A lone tyrosine is the only aromatic residue on a largely helical patch of a DUF2383 domain-containing protein from Latilactobacillus sakei, where it sits among isoleucines and charged side chains. The binder directed at this patch is a nanobody of 112 residues. All structures and outcomes described here are model predictions, not experimental results.

Target sequence: MLSQTETLSSVTYIMRCNQVIEKLLVFDTVFNEYTQTCRNIVLGRCLVNENLHSLKKYFQKNLVNLRHFVELIESINPPSYFTETNQRLKEAFRGYAESVEKMLSIIETENDSLILEKLQEIRQIQKDYCHQINEALADVVKLG

Starting nanobody: EVQLVESGGGLVQAGGSLRLSCVASGITISSHFLAWYRQPPGNERDWVATIWRSSAIYADSVKGRFTVSRDNAKNTLYLQMNSLEPEDTATYYCWDTDNDIWGQGTLVTVSS

The two are predicted to dock like this:
């Protein structure tokens, strides 16, 4: 039998949600910085050693960490009172992680290139998922 | 053959509404990164809206007036345009960024 997370008390669940938002801010800061560096490379405003190929490798490392974090979030067993809100939270985090995967996919390593319009749109999609996460967490506090 | 076909454009008075459609054939667009762009007469294409999964984003100039949506069963992307203004006059294009495929466009003319 797999060891499953026990159902959390409301207080513990709210505490875990606060930890979740703190970690999201760290990830989002990292990906915001990577997005700006991508933009600078495409515009020729970068250091001699900076290129999209190397940056993609750093993105991949952070994506692995993000995926582990999403797995942890998906393993949370909320009080039944929060089931619907928790589902929204999990879906929004998965969407955020998948949008980071999408961001990596637009970097053309053969040509060391990317389309800035795609990058800009994907970053705004990431910000929209952050908004969805914040809305779900606000509803947790409201219900609690 | 992979195609995107826009429709629903036309002449409308300022303050009016239109709903544009973009029907995909030869591909399934349900998980694709889909966008609407528009090209005003004599100008370059401007971004309007993008939808991906459960996320939709809009240019500032259309936020609150336009809504992008998708019907996966009909393999169709929509753009609901409300409170239209003369500056919304343009040829509207849908773009499947995953396949880098554009439709041929549908003309929207907003008269004052």
């Amino acid at each position: 039998m797999l060891s499953q997370t026990e159902t959390l008390s409301s207080v513990t669940y709210i505490m875990r949600c606060n930890q979740v938002i703190e970690k999201l801010l760290v990830f989002d800061t990292v990906f915001n910085e990577y997005t700006q560096t991508c933009r600078n490379i495409v515009l020729g405003r970068c250091l001699v050693n900076e290129n999209l190929h190397s940056l993609k490798k750093y993105f991949q490392k952070n994506l692995v960490n993000l995926r582990h974090f999403v797995e942890l979030i998906e393993s949370i067993n909320p009080p039944s009172y929060f089931t619907e809100t928790n589902q929204r939270l999990k879906e929004a985090f998965r969407g955020y992680a998948e949008s980071v995967e999408k961001m990596l996919s637009i970097i053309e390593t053969e040509n060391d290139s990317l389309i800035l319009e795609k990058l800009q749109e994907i970053r705004q999609i990431q910000k929209d998922y952050c908004h969805q996460i914040n809305e779900a967490l606000a509803d947790v506090v409201k219900l609690g | 053959e992979v195609q995107l076909v826009e429709s629903g454009g036309g002449l409308v008075q300022a303050g009016g509404s239109l709903r544009l459609s973009c029907v995909a054939s030869g591909i399934t667009i349900s998980s694709h990164f889909l966008a609407w762009y528009r090209q005003p007469p004599g100008n370059e294409r401007d971004w309007v809206a993008t939808i991906w999964r459960s996320s939709a984003i809009y240019a500032d100039s259309v936020k609150g007036r336009f809504t992008v949506s998708r019907d996966n069963a009909k393999n169709t992307l929509y753009l609901q345009m409300n409170s239209l203004e003369p500056e919304d006059t343009a040829t509207y294009y849908c773009w499947d960024t995953d396949n880098d495929i554009w439709g041929q466009g549908t003309l929207v003319t907003v008269s004052s």

Numbering runs sequentially along each chain, without an antibody scheme. In the starting model, the binder's CDR2 lies across target Ile125 and the tyrosine, Tyr129, while CDR3 meets target Lys102 and Lys118. Each design modifies the running best, initially the starting nanobody.

## Design 1: D98E

Relative to the running best, D98E weakens the predicted association with the target. Binder Asp98, in CDR3, forms a salt bridge with target Lys102, and glutamate, one methylene longer, does the same. The contacts therefore do not explain the decline. Asp98 stays.

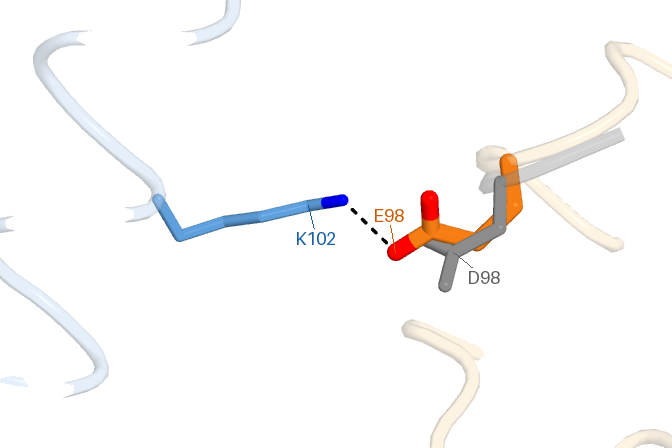
D98E beside target Lys102, with the old side chain in gray, the new one in orange and the target in blue. Dashes in these pictures mark polar contacts in a single prediction; only those that persist from model to model count as bonds in the text.

## Design 2: S55A

S55A leaves the nanobody a much weaker binder in the prediction. Ser55, in CDR2, rests against target Ile125, Asp128 and Tyr129 and hydrogen-bonds to Asp128. With alanine, the complex cannot be modelled reliably. Since only a hydroxyl is removed, its bond to the carboxylate is probably important, and serine is retained.

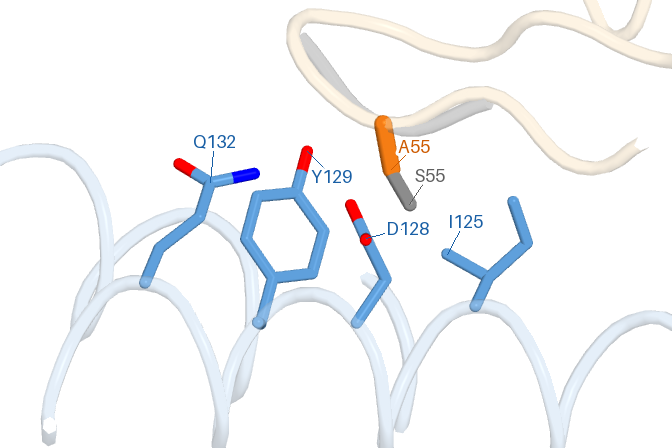
S55A with target Ile125, Asp128, Tyr129 and Gln132.

## Design 3: I57T

Predicted affinity following I57T, with the running best as reference, increases. In CDR2, Ile57 lies against target Glu121, Gln124 and Ile125, whereas threonine contacts Gln124, Ile125 and Asp128. Target Glu121 also loses a hydrogen bond from binder Thr50 and gains one from Thr97. A smaller, polar side chain plausibly suits these mostly polar neighbours better. I57T is carried forward.

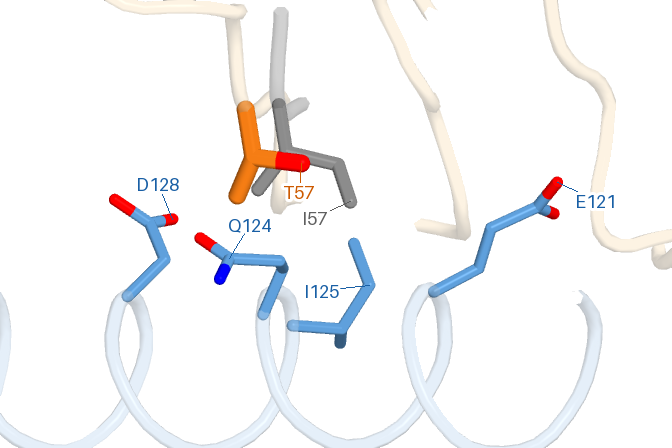
I57T with target Glu121, Gln124, Ile125 and Asp128.

## Design 4: F33I

Against the running best, F33I greatly strengthens the modelled association. Phe33, in CDR1, packs against target Lys102, Ile122 and Ile125, and isoleucine keeps the same partners. Nearby, binder Thr50 gains contact with Glu121, while Ser55 and Thr57 lose touch with Ile125. The likely advantage is shape, with a compact aliphatic group fitting the two target isoleucines better than a flat ring. F33I joins the running best.

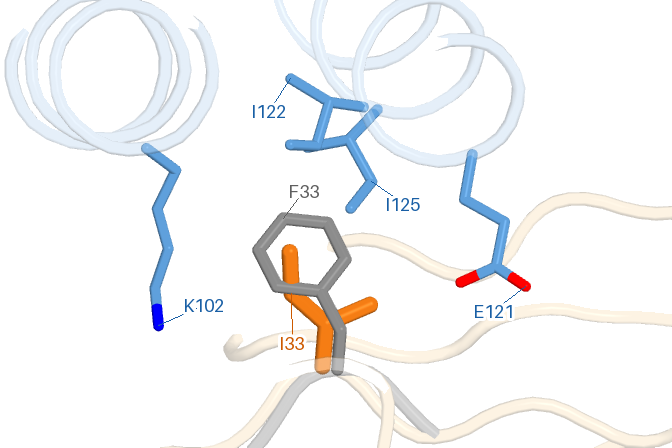
F33I with target Lys102, Glu121, Ile122 and Ile125.

## Design 5: A56T

A56T leaves the nanobody about as good a binder, as computed. Alanine and threonine at this CDR2 position both merely graze target Asp128, so the added atoms appear to have little to engage. Binder Thr50 loses its contact with Glu121 at no evident cost. Ala56 remains.

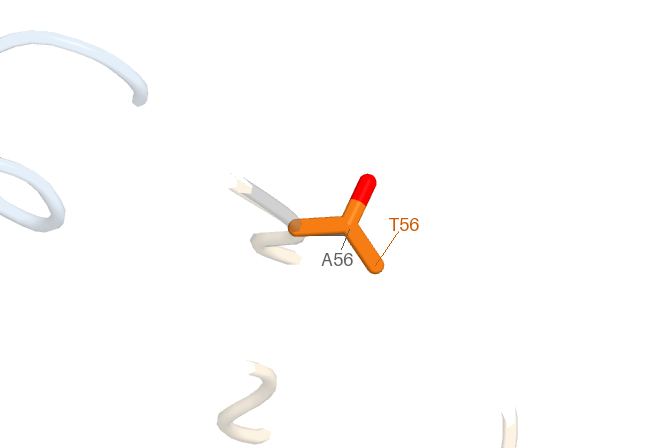
A56T, with no target residue near enough to be drawn.

## Design 6: W52I and A56T

Following W52I and A56T together, predicted affinity falls sharply. Trp52, in CDR2, spreads over target Glu98, Ser99, Lys102, Ile125 and Tyr129, while Ala56 only brushes Asp128. The variant has no dependable placement on the target. Because A56T alone is about neutral, suspicion falls on Ile52, which lacks both a flat ring and a hydrogen-bonding group. Neither substitution is kept.

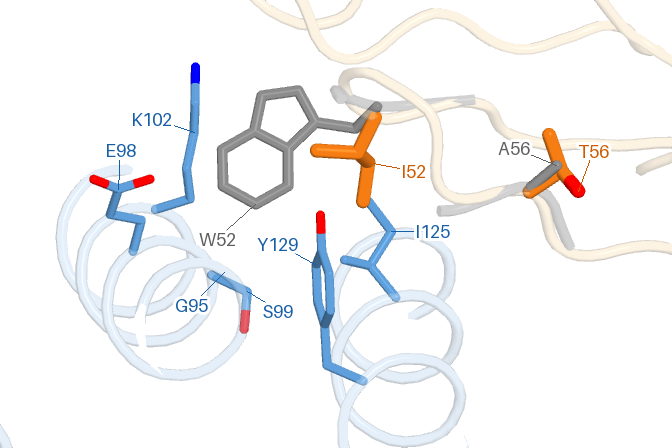
W52I and A56T laid onto the earlier design's pose, with target Gly95, Glu98, Ser99, Lys102, Ile125 and Tyr129.

## Design 7: W52H and D100S

Relative to the running best, W52H with D100S strengthens the predicted association. Histidine gives up tryptophan's contacts with target Ser99 and Lys102, but packs against Gly95, Glu98, Ile125 and Tyr129 and hydrogen-bonds to Glu98 and Tyr129. In CDR3, Asp100 simply rests on target Lys118, whereas serine hydrogen-bonds to it.

Elsewhere, binder Ser31 gains a backbone hydrogen bond with Lys102, and Ser54 trades a bond to Tyr129 for another to Gln132. The richer polar network may explain the gain, but this comparison cannot divide the credit. Both substitutions are carried forward.

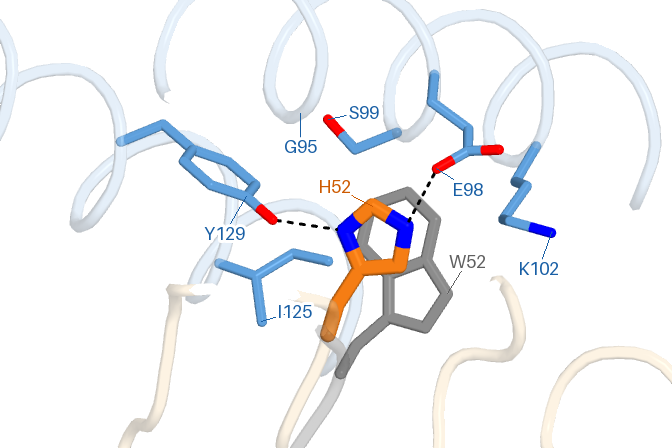
W52H with target Gly95, Glu98, Ser99, Lys102, Ile125 and Tyr129.

## Design 8: S54T

S54T yields a binder expected to be about equally good. Ser54, in CDR2, makes two hydrogen bonds with target Gln132, one involving backbone, and threonine preserves both. Its extra methyl group seems to be tolerated without adding anything. Ser54 stays.

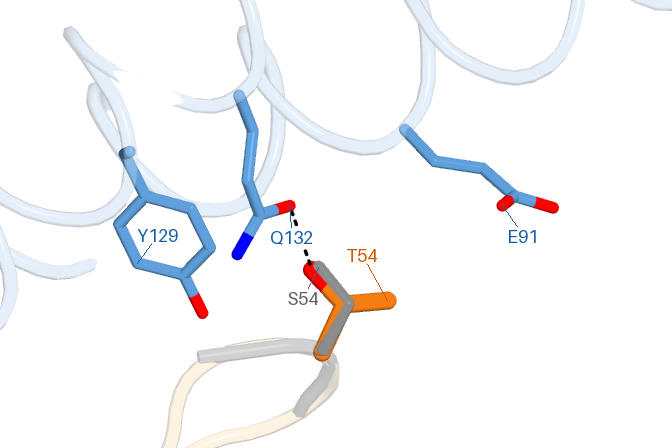
S54T with target Glu91, Tyr129 and Gln132.

## Design 9: A56P

Computed affinity following A56P drops far below that of the running best. Proline, like alanine, scarcely reaches target Asp128, but binder Ser54 loses a hydrogen bond to Gln132. Proline restricts the backbone and has no amide hydrogen, so it may distort CDR2 in a way that threonine does not. Ala56 is retained.

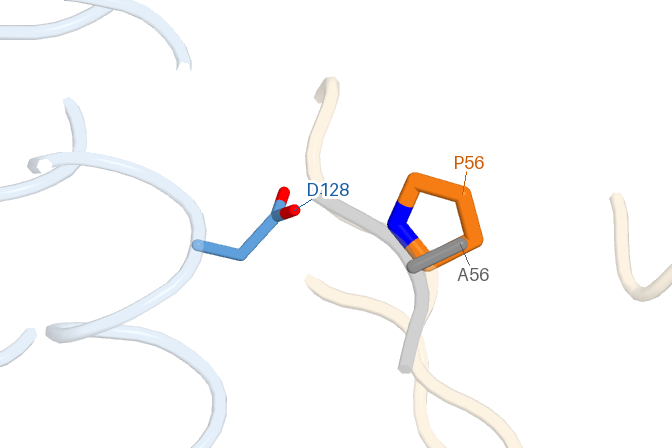
A56P near target Asp128.

## Design 10: I33D

Compared with the running best, I33D greatly weakens the predicted association. Ile33 contacts target Lys102, Ile122 and Ile125, while the aspartate variant finds no convincing binding position. Although the lysine offers a positive partner, burying a carboxylate against two isoleucines, close to target Glu121, is probably too costly. The substitution is discarded.

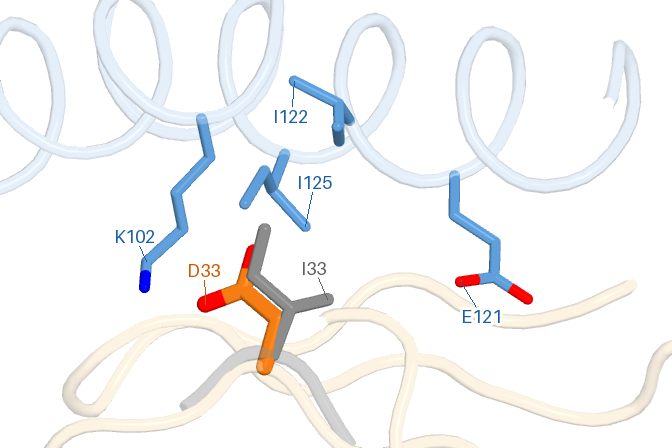
I33D laid onto the earlier design's pose, with target Lys102, Glu121, Ile122 and Ile125.

## Design 11: H52W

H52W leaves the nanobody a far weaker binder in the model. It removes the histidine that bonds to target Glu98 and Tyr129, and no reliable complex emerges. This supports a role for His52, which is kept. Yet the variant differs from design 4, which accommodates tryptophan, only by D100S. The two positions may be interdependent, although the contacts do not show how.

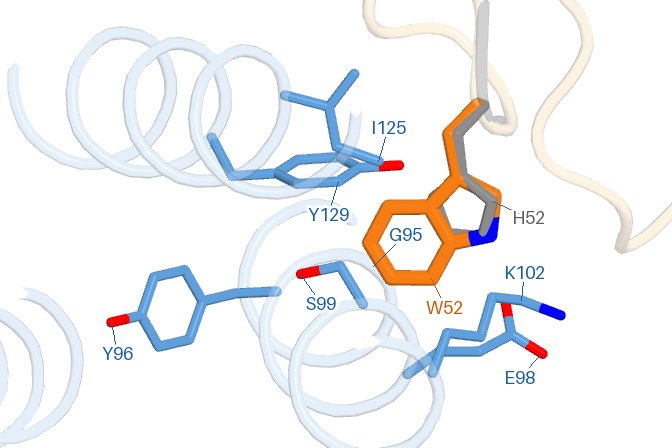
H52W laid onto the earlier design's pose, with target Gly95, Tyr96, Glu98, Ser99, Lys102, Ile125 and Tyr129.

## Design 12: S54M and W95Y

With S54M and W95Y, predicted affinity decreases from the running best. Met54 reaches target Glu91 and keeps the backbone bond with Gln132, but loses serine's other bond to it. In CDR3, Trp95 packs against target Lys118 and hydrogen-bonds to Glu121, whereas the smaller tyrosine makes only glancing contact with both. Either loss could be responsible, and neither substitution is adopted.

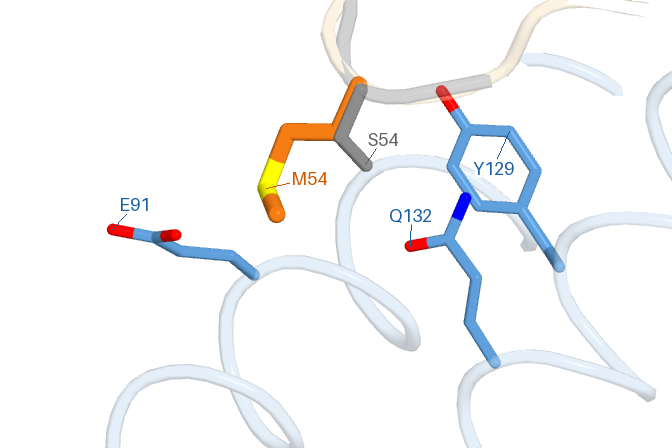
S54M with target Glu91, Tyr129 and Gln132.

## Design 13: I33F

Relative to the running best, I33F markedly weakens the modelled association. Phenylalanine keeps target Lys102, Ile122 and Ile125 as partners and adds Ser99, but binder Ser31 loses its backbone bond with Lys102. The larger ring may crowd CDR1, so touching more residues need not mean fitting better. The result agrees with design 4, and Ile33 stays.

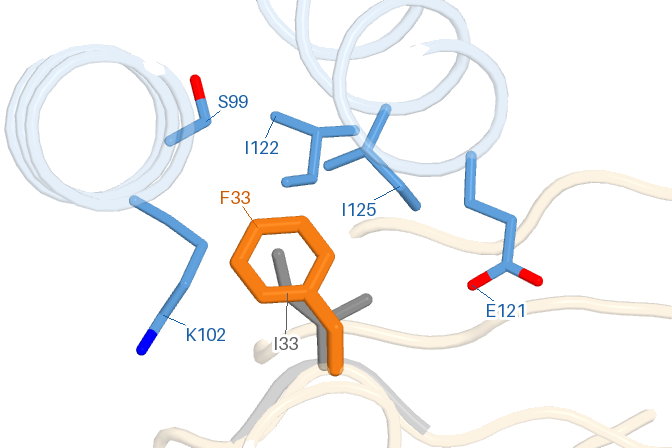
I33F with target Ser99, Lys102, Glu121, Ile122 and Ile125.

## Design 14: S55L

S55L makes for a weaker predicted binder. Leucine contacts target Ile125 and Gln132 as well as Asp128 and Tyr129, but cannot make serine's hydrogen bond to Asp128. Binder Arg53 gains a salt bridge with Glu91, while Ile33, Tyr37 and His52 each lose a packing contact. The added surface may partly offset the missing hydroxyl, which would explain why the decline is milder than for alanine. Ser55 remains.

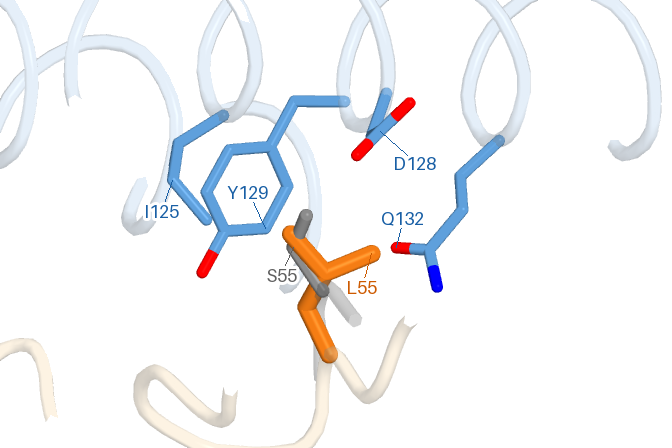
S55L with target Ile125, Asp128, Tyr129 and Gln132.

## Design 15: I33G

Expected affinity following I33G decreases steeply from the running best. Glycine removes the side chain that covers target Lys102, Ile122 and Ile125, and the binder can no longer be placed with confidence. An unfilled space and a more flexible CDR1 are both plausible causes. Ile33 is retained.

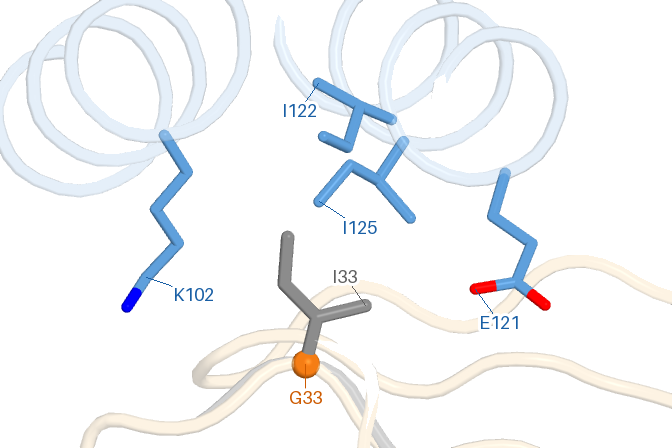
I33G laid onto the earlier design's pose, with target Lys102, Glu121, Ile122 and Ile125.

## Design 16: T97R

Against the running best, T97R greatly weakens the predicted association. Thr97, in CDR3, packs against target Lys118, shares a backbone hydrogen bond with it, and bonds to Glu121. With arginine the binder docks differently, Arg97 forming salt bridges with target Glu33 and Glu50 and contacting Tyr58. A long, positive side chain probably fits poorly beside Lys118 at the original site. Thr97 stays.

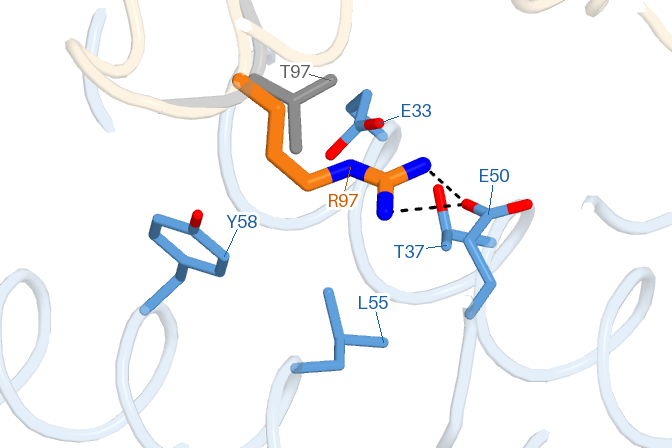
T97R with the old binder laid onto the new pose, near target Glu33, Thr37, Glu50, Leu55 and Tyr58.

## What the target asks of a binder

The best design overall is design 7, carrying F33I, W52H, I57T and D100S. Its interface is modelled with confidence, and it is predicted to bind far better than the starting nanobody.

Final sequence: EVQLVESGGGLVQAGGSLRLSCVASGITISSHILAWYRQPPGNERDWVATIHRSSATYADSVKGRFTVSRDNAKNTLYLQMNSLEPEDTATYYCWDTDNSIWGQGTLVTVSS

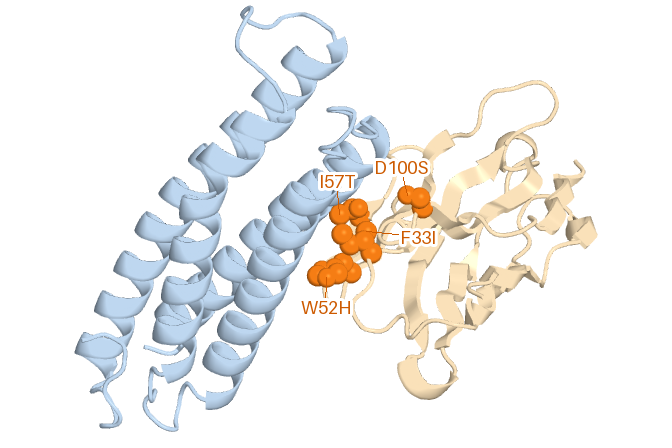
The final complex, with the target in pale blue, the binder in pale orange and the side chains that differ from the start as orange spheres.

The predictions favor a compact hydrophobic contact surrounded by hydrogen bonds. Target Ile122 and Ile125 are best met by isoleucine at binder position 33. In CDR2, the preferred residues are histidine at 52 for target Glu98 and Tyr129, serine or threonine at 54 for Gln132, serine at 55 for Asp128, and threonine at 57 beside Gln124. In CDR3, Trp95 and Thr97 engage target Lys118 and Glu121, Asp98 pairs with Lys102, and Ser100 bonds to Lys118, though its separate benefit is unproven.

The same predictions argue against an aromatic ring, a negative charge or glycine at binder position 33, and against tryptophan at 52 alongside Ser100. They also disfavor losing the hydroxyl at 55, or placing proline at 56, arginine at 97 or glutamate at 98.